User: The target is a DUF3601 domain-containing protein from Sphingomonadales.

Target sequence: MIGPHPSGHWTGAGCKPALQHLAANHRYMVVSEFVDFDGYVHREGEAWTFLGASFLPYDDGQSLFVSLDGKSEWQIRLQWRPDAQGHILDYLERYVQLEEVC

Starting nanobody, numbered sequentially like the target: QVQLVESGGGLVQAGDSLRLSCAASGLTISDSTMGWFRQAPGREREFVASILESGTTYYGTDSVKGRFAISRDNAKNTMYLQMNSLKPEDTAVYYCAALRGKSPGPQYDYWGQGTQVTVSS

The predicted pose of the binder on its target:
């Protein structure tokens, strides 16, 4: 997980407002622990606002842009490969769910 | 003062094994998330493995998980990385790191100076 940066640092340059069940400006909670590409462990109960996503095909790099406080941006990096974080992205709804459902 | 000191690196041939050690002082490893990272020249630092305070372990890729094993000895306050079936692509400087306290983000608070692992074909 990389940051913090000012609002718009990544999202101001353009990003997708949805990824799978994630929609921009909705709050989500981690419901099953996972590790990201940077080695950060996202523990059950971690919550944030989803801001958008981008995909870098060279590295199969799927980024999630999130806000913890509504004032800054963080980047969660997941490598969409079977030997990395592909299982997290393939089953993302098992790891992250809409906060109001939790 | 927190110090992390790696040891056990060296020059080996493909298929060999090495065991890295990370001796910690100034923190208790059983209360911390501990991690191994590596950096090859011209590449960004890569997550290898972590062990949480609970003893839960994570690995960066399935290839690493199948060949490497993270462990700790709480009595010696030392973390280990057992590296088996080494490949030339594992050549890197290996760092241990610790995450403790209120860090505003995913950054590990403390880092060792690294130990070189070189795997010749």
């Amino acid at each position: 997980m990389i940051g913090p940066h000012p609002s718009g640092h990544w999202t101001g340059a353009g990003c997708k407002p949805a990824l799978q069940h994630l929609a921009a400006n909705h709050r989500y909670m981690v419901v099953s622990e996972f590790v990201d590409f940077d080695g950060y462990v996202h523990r059950e109960g971690e919550a944030w606002t989803f801001l958008g996503a981008s995909f870098l095909p060279y590295d199969d790099g799927q980024s999630l842009f999130v806000s913890l406080d509504g004032k800054s941006e963080w980047q969660i990096r997941l490598q969409w490969r079977p030997d990395a974080q592909g299982h997290i992205l393939d089953y993302l709804e098992r790891y992250v769910q809409l906060e109001e459902v939790c | 003062q927190v110090q992390l000191v790696e040891s056990g690196g060296g020059l080996v041939q493909a298929g060999d094994s090495l065991r890295l050690s990370c001796a910690a002082s100034g923190l208790t490893i059983s209360d911390s998330t501990m991690g191994w990272f590596r950096q090859a020249p011209g590449r960004e630092r890569e997550f290898v493995a972590s062990i949480l305070e609970s003893g839960t372990t994570y690995y960066g890729t399935d290839s690493v998980k199948g060949r490497f094993a993270i462990s700790r000895d709480n009595a010696k306050n030392t973390m280990y990385l057992q590296m088996n079936s080494l490949k030339p692509e594992d050549t890197a400087v290996y760092y241990c790191a610790a995450l403790r306290g209120k860090s505003p983000g995913p950054q590990y608070d403390y880092w060792g100076q690294g130990t070189q692992v070189t795997v010749s074909s």

Every structure and effect here is predicted, and none is measured.

How does the nanobody mutation Y59F alter the predicted interaction?

Reply: It leaves it about the same, so the starting design remains the running best. Neither tyrosine nor phenylalanine at this CDR2 position keeps in contact with the target, and the hydroxyl appears dispensable.

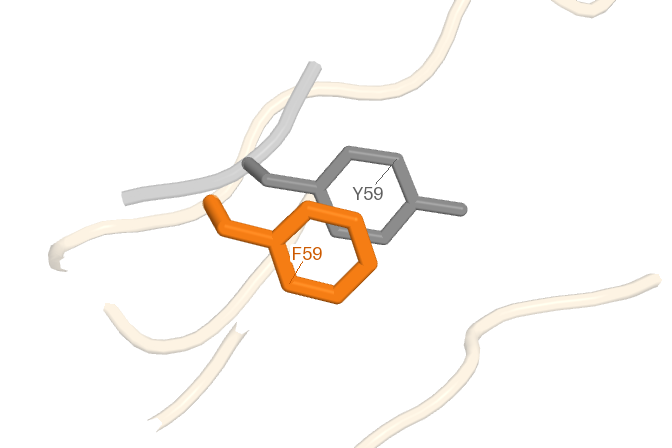
Y59F, with no target residue near enough to draw; close-ups show old side chains in gray, new ones in orange and target residues in blue. Each close-up shows one of several predicted models, with close polar atoms joined by dashes; only those that persist from model to model count as bonds in the text.

User: Is the G101A mutant predicted to bind more tightly than the running best?

Reply: Yes, more tightly, and G101A is carried forward. Neither residue makes a lasting target contact, so contacts don't explain the gain. Alanine may help by restricting the flexibility of CDR3.

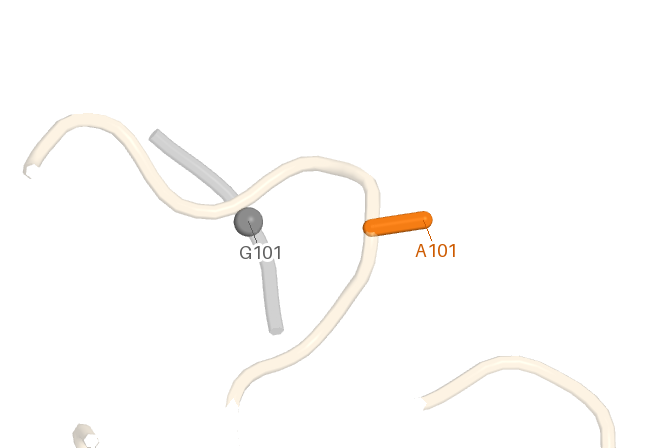
G101A, with the old binder laid onto the new pose and no target residue in range.

User: In the model, does E53W tighten or loosen the complex?

Reply: It loosens it greatly, leaving no reliable pose. E53 in CDR2 forms a salt bridge with target R43, which a bulky, neutral tryptophan cannot replace.

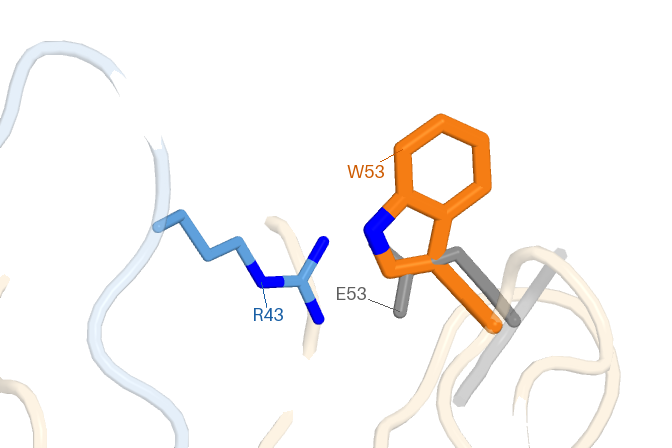
E53W laid onto the earlier design's pose, with target R43.

User: Is Q107G a better, worse or equivalent binder in the prediction?

Reply: Much worse, with no dependable placement on the target. Q107 in CDR3 hydrogen-bonds to the backbone of target G3 and rests against target W74. Glycine has no side chain for either job and may also slacken the loop.

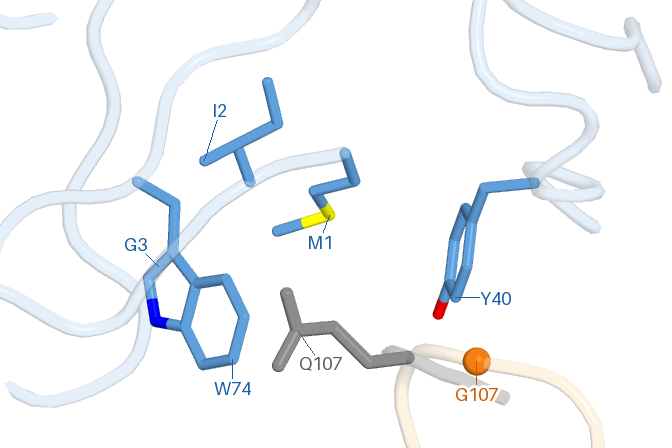
Q107G, with target M1, I2, G3, Y40 and W74.

User: What does S50Q do to the predicted interaction?

Reply: It diminishes it sharply, and the pose becomes uncertain. S50 in CDR2 only grazes target V41. Glutamine may be too long for the space there.

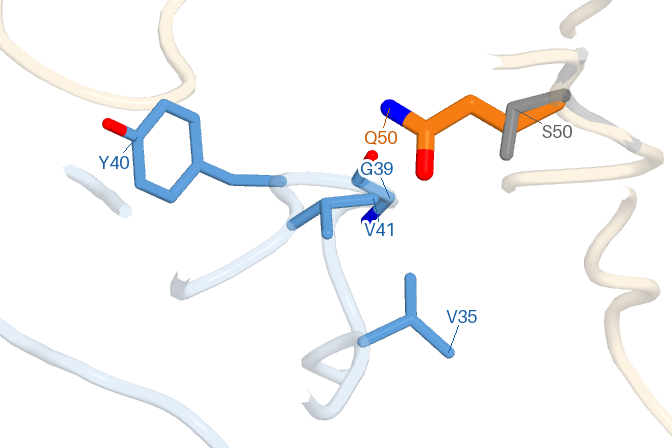
S50Q laid onto the earlier design's pose, with target V35, G39, Y40 and V41.

User: Is L52Y expected to bind more tightly than the running best?

Reply: No, far less tightly, and no convincing complex emerges. L52 in CDR2 lies against target V41 and R43. A larger, rigid ring probably crowds that spot.

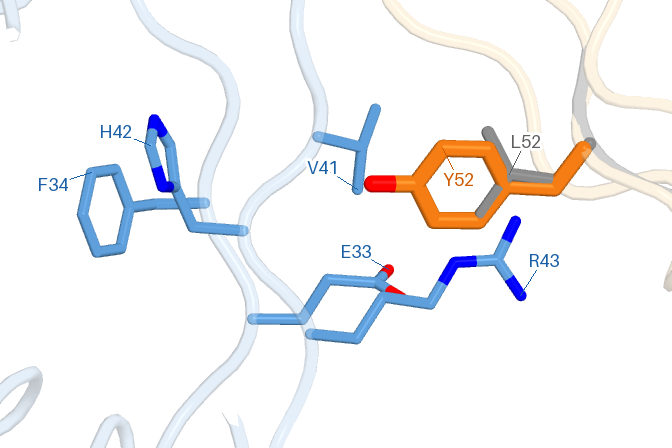
L52Y laid onto the earlier design's pose, with target E33, F34, V41, H42 and R43.

User: Does L52G tighten or loosen the modelled complex?

Reply: It loosens it greatly, again without a trustworthy pose. Glycine removes the side chain that meets target V41 and R43. Together with the tyrosine result, this suggests a site suited to a medium-sized hydrophobic residue.

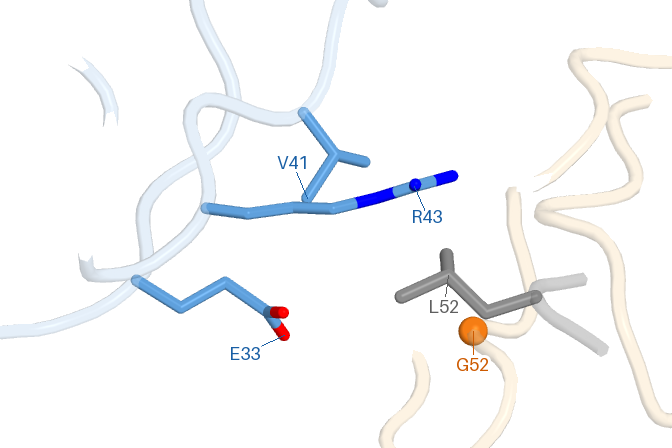
L52G, with target E33, V41 and R43.

User: How does S50N rate in the prediction: better, worse or equivalent?

Reply: Much better, and it joins G101A in the running best. Where serine brushed target V41, asparagine hydrogen-bonds to the backbone of target G39. One methylene shorter than glutamine, it seems to place its amide at the right distance.

The pose also shifts. Nanobody L99 and the backbone of R100 now engage target R43, while nanobody T33 loses its hydrogen bond there. Framework E44 gives up both a salt bridge with target R77 and an unfavorable approach to target D38, and nanobody D62 comes near the like charge of target D83.

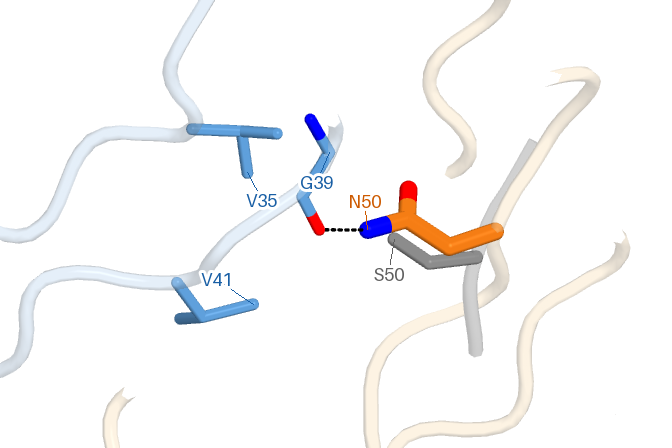
S50N, with target V35, G39 and V41.

User: How does R100K change the computed interaction?

Reply: It diminishes it. Lysine keeps this CDR3 position's positive charge and backbone hydrogen bond to target R43, but the backbone of nanobody S103 loses its own bond to R43. Arginine may be better at supporting the loop's shape.

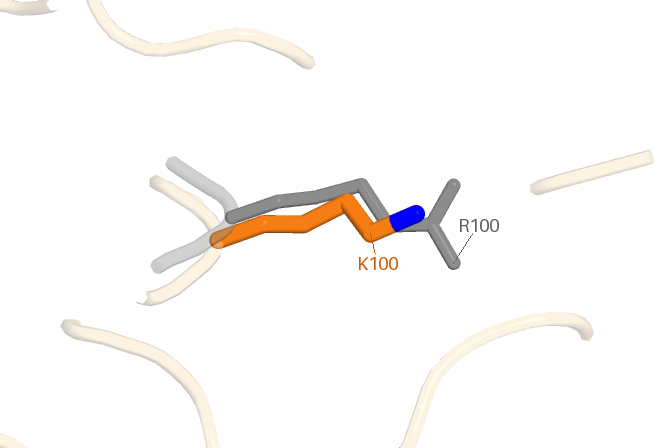
R100K, with no target residue close enough to show.

User: Does the model have Y108L binding more tightly than the running best?

Reply: No, less tightly. Y108 in CDR3 hydrogen-bonds to the backbone of target G39 and leans on target Y40. Leucine, with no hydroxyl or ring, keeps neither contact. The pose shifts too: nanobody T33 and E44 regain their earlier contacts, while L99 and R100 let go of target R43.

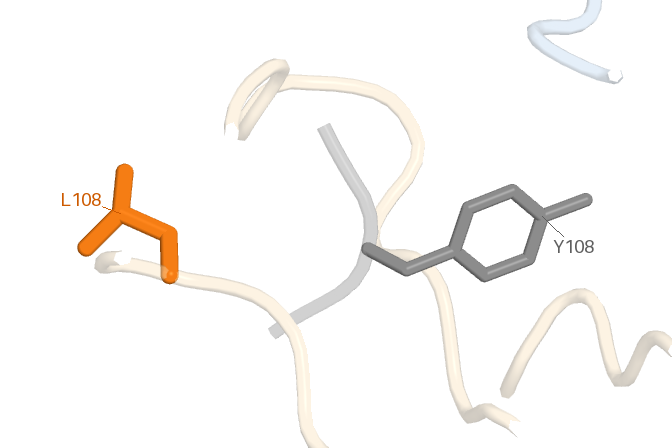
Y108L, with the old binder laid onto the new pose and no target residue in range.

User: With S50N in place, does E53W tighten or loosen the modelled complex?

Reply: It loosens it greatly here too. The salt bridge with target R43 gives way to a glancing contact with target E33, and nanobody P106 leaves target H42. Bulk seems a poor substitute for the charge pair.

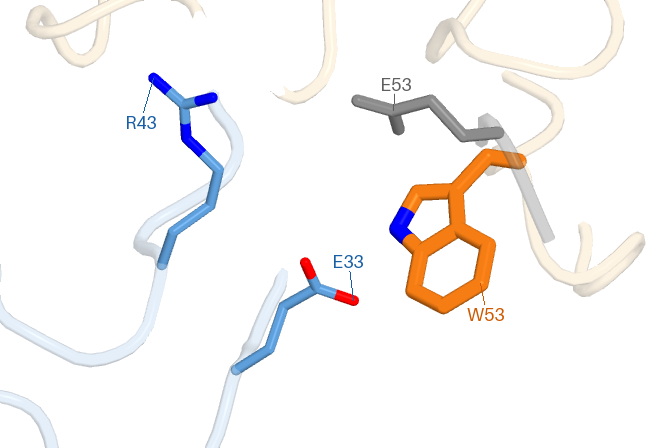
E53W, with target E33 and R43.

User: Is P106L predicted to be better, worse or equivalent?

Reply: Much worse. P106 in CDR3 sits against target M1, Y40 and H42. Leucine keeps M1 and Y40 and trades H42 for target L68 and W74. The pose shifts, restoring nanobody E44's contacts and bringing framework F47 onto target V35, but nanobody L99, R100 and A101 release target R43. The new hydrophobic contacts are evidently not enough.

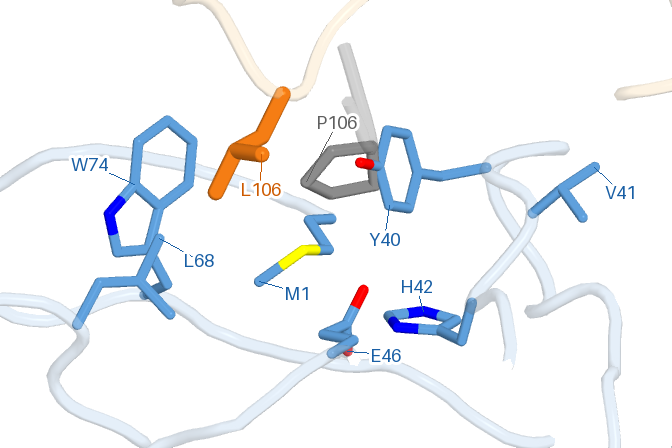
P106L, with target M1, Y40, V41, H42, E46, L68 and W74.

User: What is the predicted effect of P106Q on the interaction?

Reply: It is enhanced, and P106Q joins the running best. Glutamine gives up proline's packing and only skims target Y40. The pose shifts: nanobody E44 returns to target R77 and D38, F47 meets target V35, D62 eases its charge conflict with target D83, and L99 and R100 leave target R43.

Much of this also happens with leucine, so the contacts don't explain the opposite outcomes. Perhaps a polar side chain that stays mostly clear of the target lets the loop settle better.

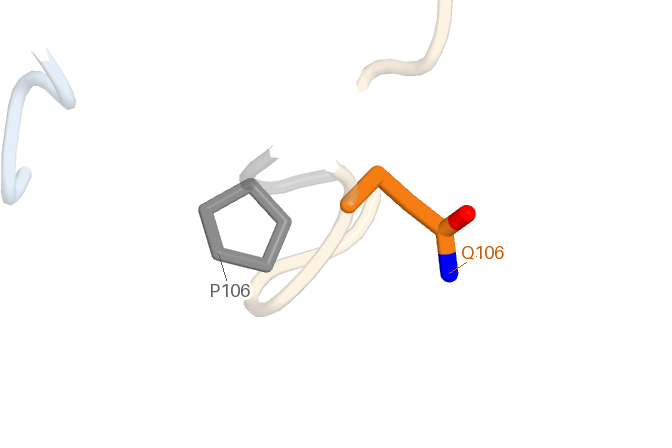
P106Q, with the old binder laid onto the new pose and no target residue in range.

User: Is R100G computed to bind more tightly than the running best?

Reply: No, far less tightly. In this pose neither residue holds a target contact, yet nanobody Y58 comes off target V41 and nanobody G105 loses its backbone hydrogen bond to target W74. As with lysine, the losses appear elsewhere, suggesting that arginine helps organize CDR3.

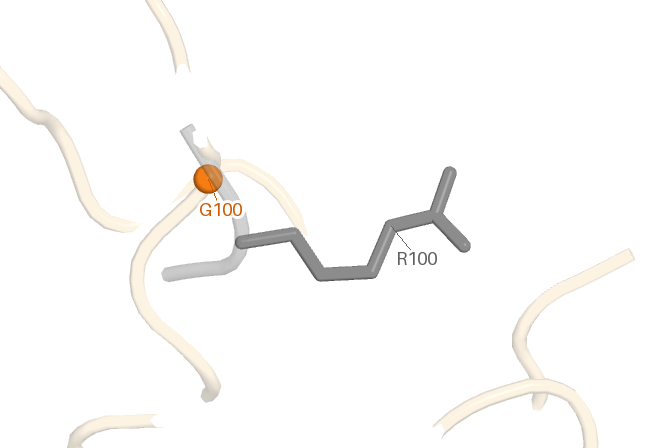
R100G, with no target residue close enough to show.

User: Does K102D tighten or loosen the predicted complex?

Reply: It loosens it greatly. Neither residue contacts the target steadily, but nanobody G105 loses its backbone hydrogen bonds to target Y40 and W74, and nanobody Q107 its bond to the backbone of target M1. The charge reversal may disturb CDR3 or be unwelcome near a fairly acidic target.

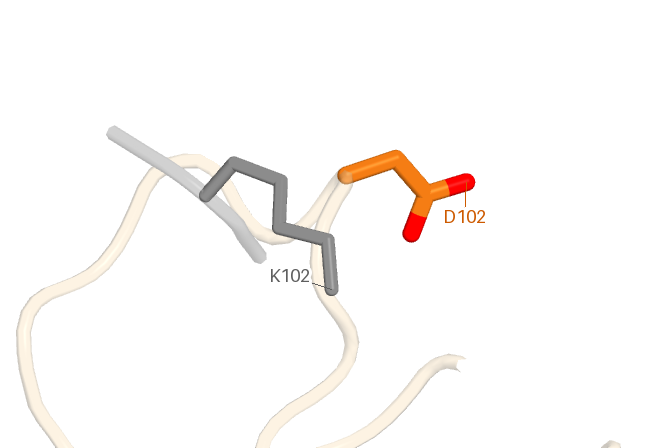
K102D, with the old binder laid onto the new pose and no target residue in range.

User: Does the model rate E53S better, worse or equivalent?

Reply: Much worse. Serine loses the salt bridge to target R43 and makes no lasting contact instead. Nanobody D62 and G105 also lose backbone bonds to target D83 and W74 respectively, though nanobody E44 moves away from target D38. Since small and large neutral replacements both fare badly, the negative charge is probably what matters.

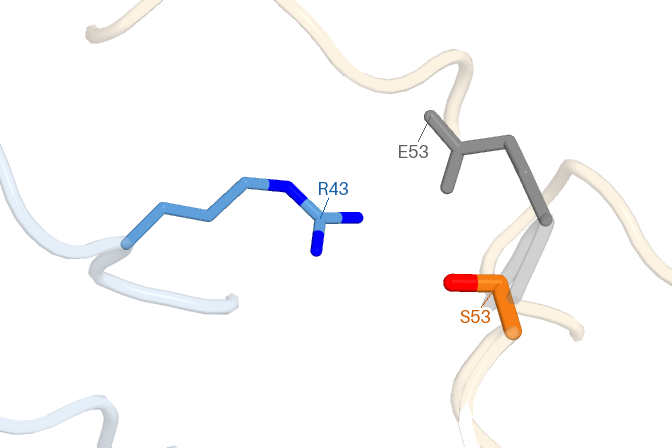
E53S, with target R43.

User: How does S103L alter the modelled interaction?

Reply: It leaves it essentially unaltered, and the running best stays. S103 in CDR3 has only marginal contact with target Y40, and leucine has no steady contact, so little seems to depend on this side chain.

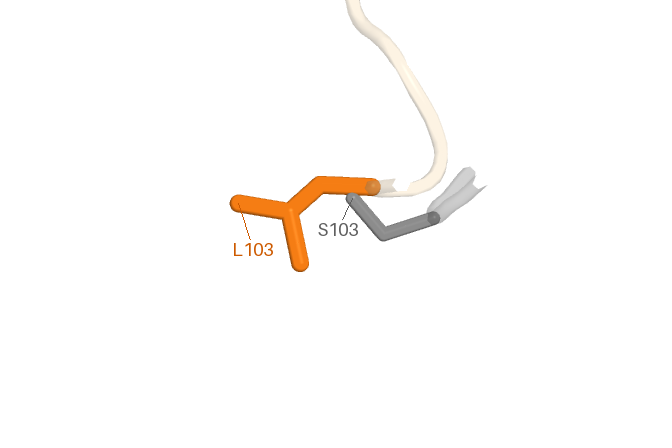
S103L, with no target residue close enough to show.

User: Is P104S predicted to bind more tightly than the running best?

Reply: No, far less tightly. P104 in CDR3 nestles against target L68, and serine does not. Nanobody G105 also loses its bonds to target Y40 and W74, and nanobody Y58 leaves target V41. Proline probably both supplies a hydrophobic contact and holds the neighboring backbone in position.

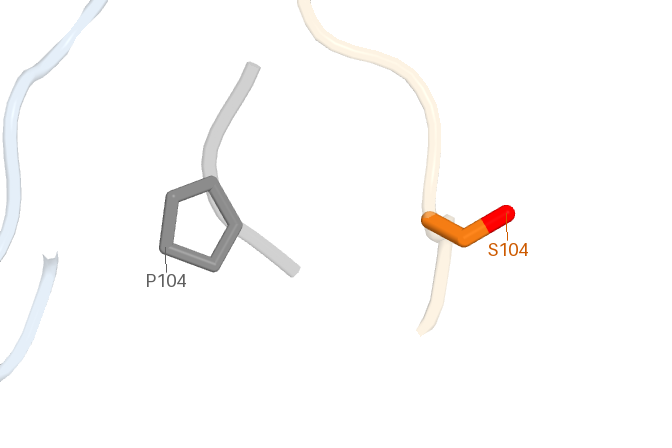
P104S, with the old binder laid onto the new pose and no target residue in range.

User: Which design is best overall, and what does this target want?

Reply: S50N/G101A/P106Q is predicted to bind far better than the starting design, with a confidently modelled interface.

Final sequence: QVQLVESGGGLVQAGDSLRLSCAASGLTISDSTMGWFRQAPGREREFVANILESGTTYYGTDSVKGRFAISRDNAKNTMYLQMNSLKPEDTAVYYCAALRAKSPGQQYDYWGQGTQVTVSS

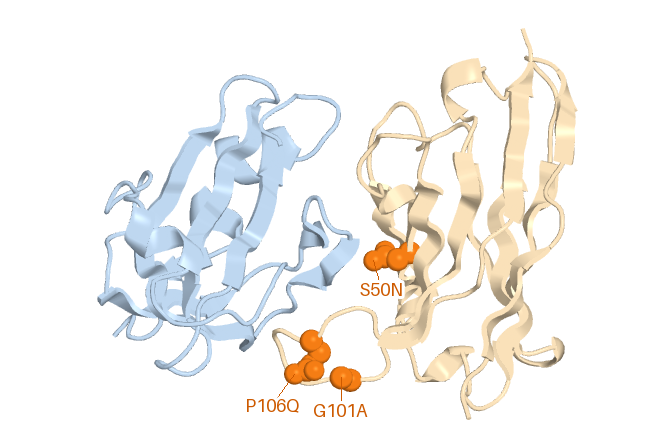
The final complex, with the target pale blue, the binder pale orange and the side chains that differ from the start as orange spheres.

In CDR2, the predictions favor glutamate at 53 to pair with target R43, leucine at 52 against target V41 and R43, and asparagine at 50 to reach the backbone of target G39. In CDR3, they favor proline at 104 against target L68, glutamine at 107 for the backbone of target M1 and G3, and tyrosine at 108 for target G39. They also prefer R100, A101, K102 and Q106, which make little direct contact and may set up the loop so that nanobody G105 bonds to target Y40 and W74.

Nanobody T33, E44, F47, Y58 and D62 complete the modelled interface, but no mutant tests them. Phenylalanine at 59 and leucine at 103 are tolerated.

The predictions argue against removing the charge at 53, reversing it at 102, or replacing R100, even with lysine. They also disfavor glutamine at 50, tyrosine or glycine at 52, serine at 104, glycine at 107, and leucine at 106 or 108.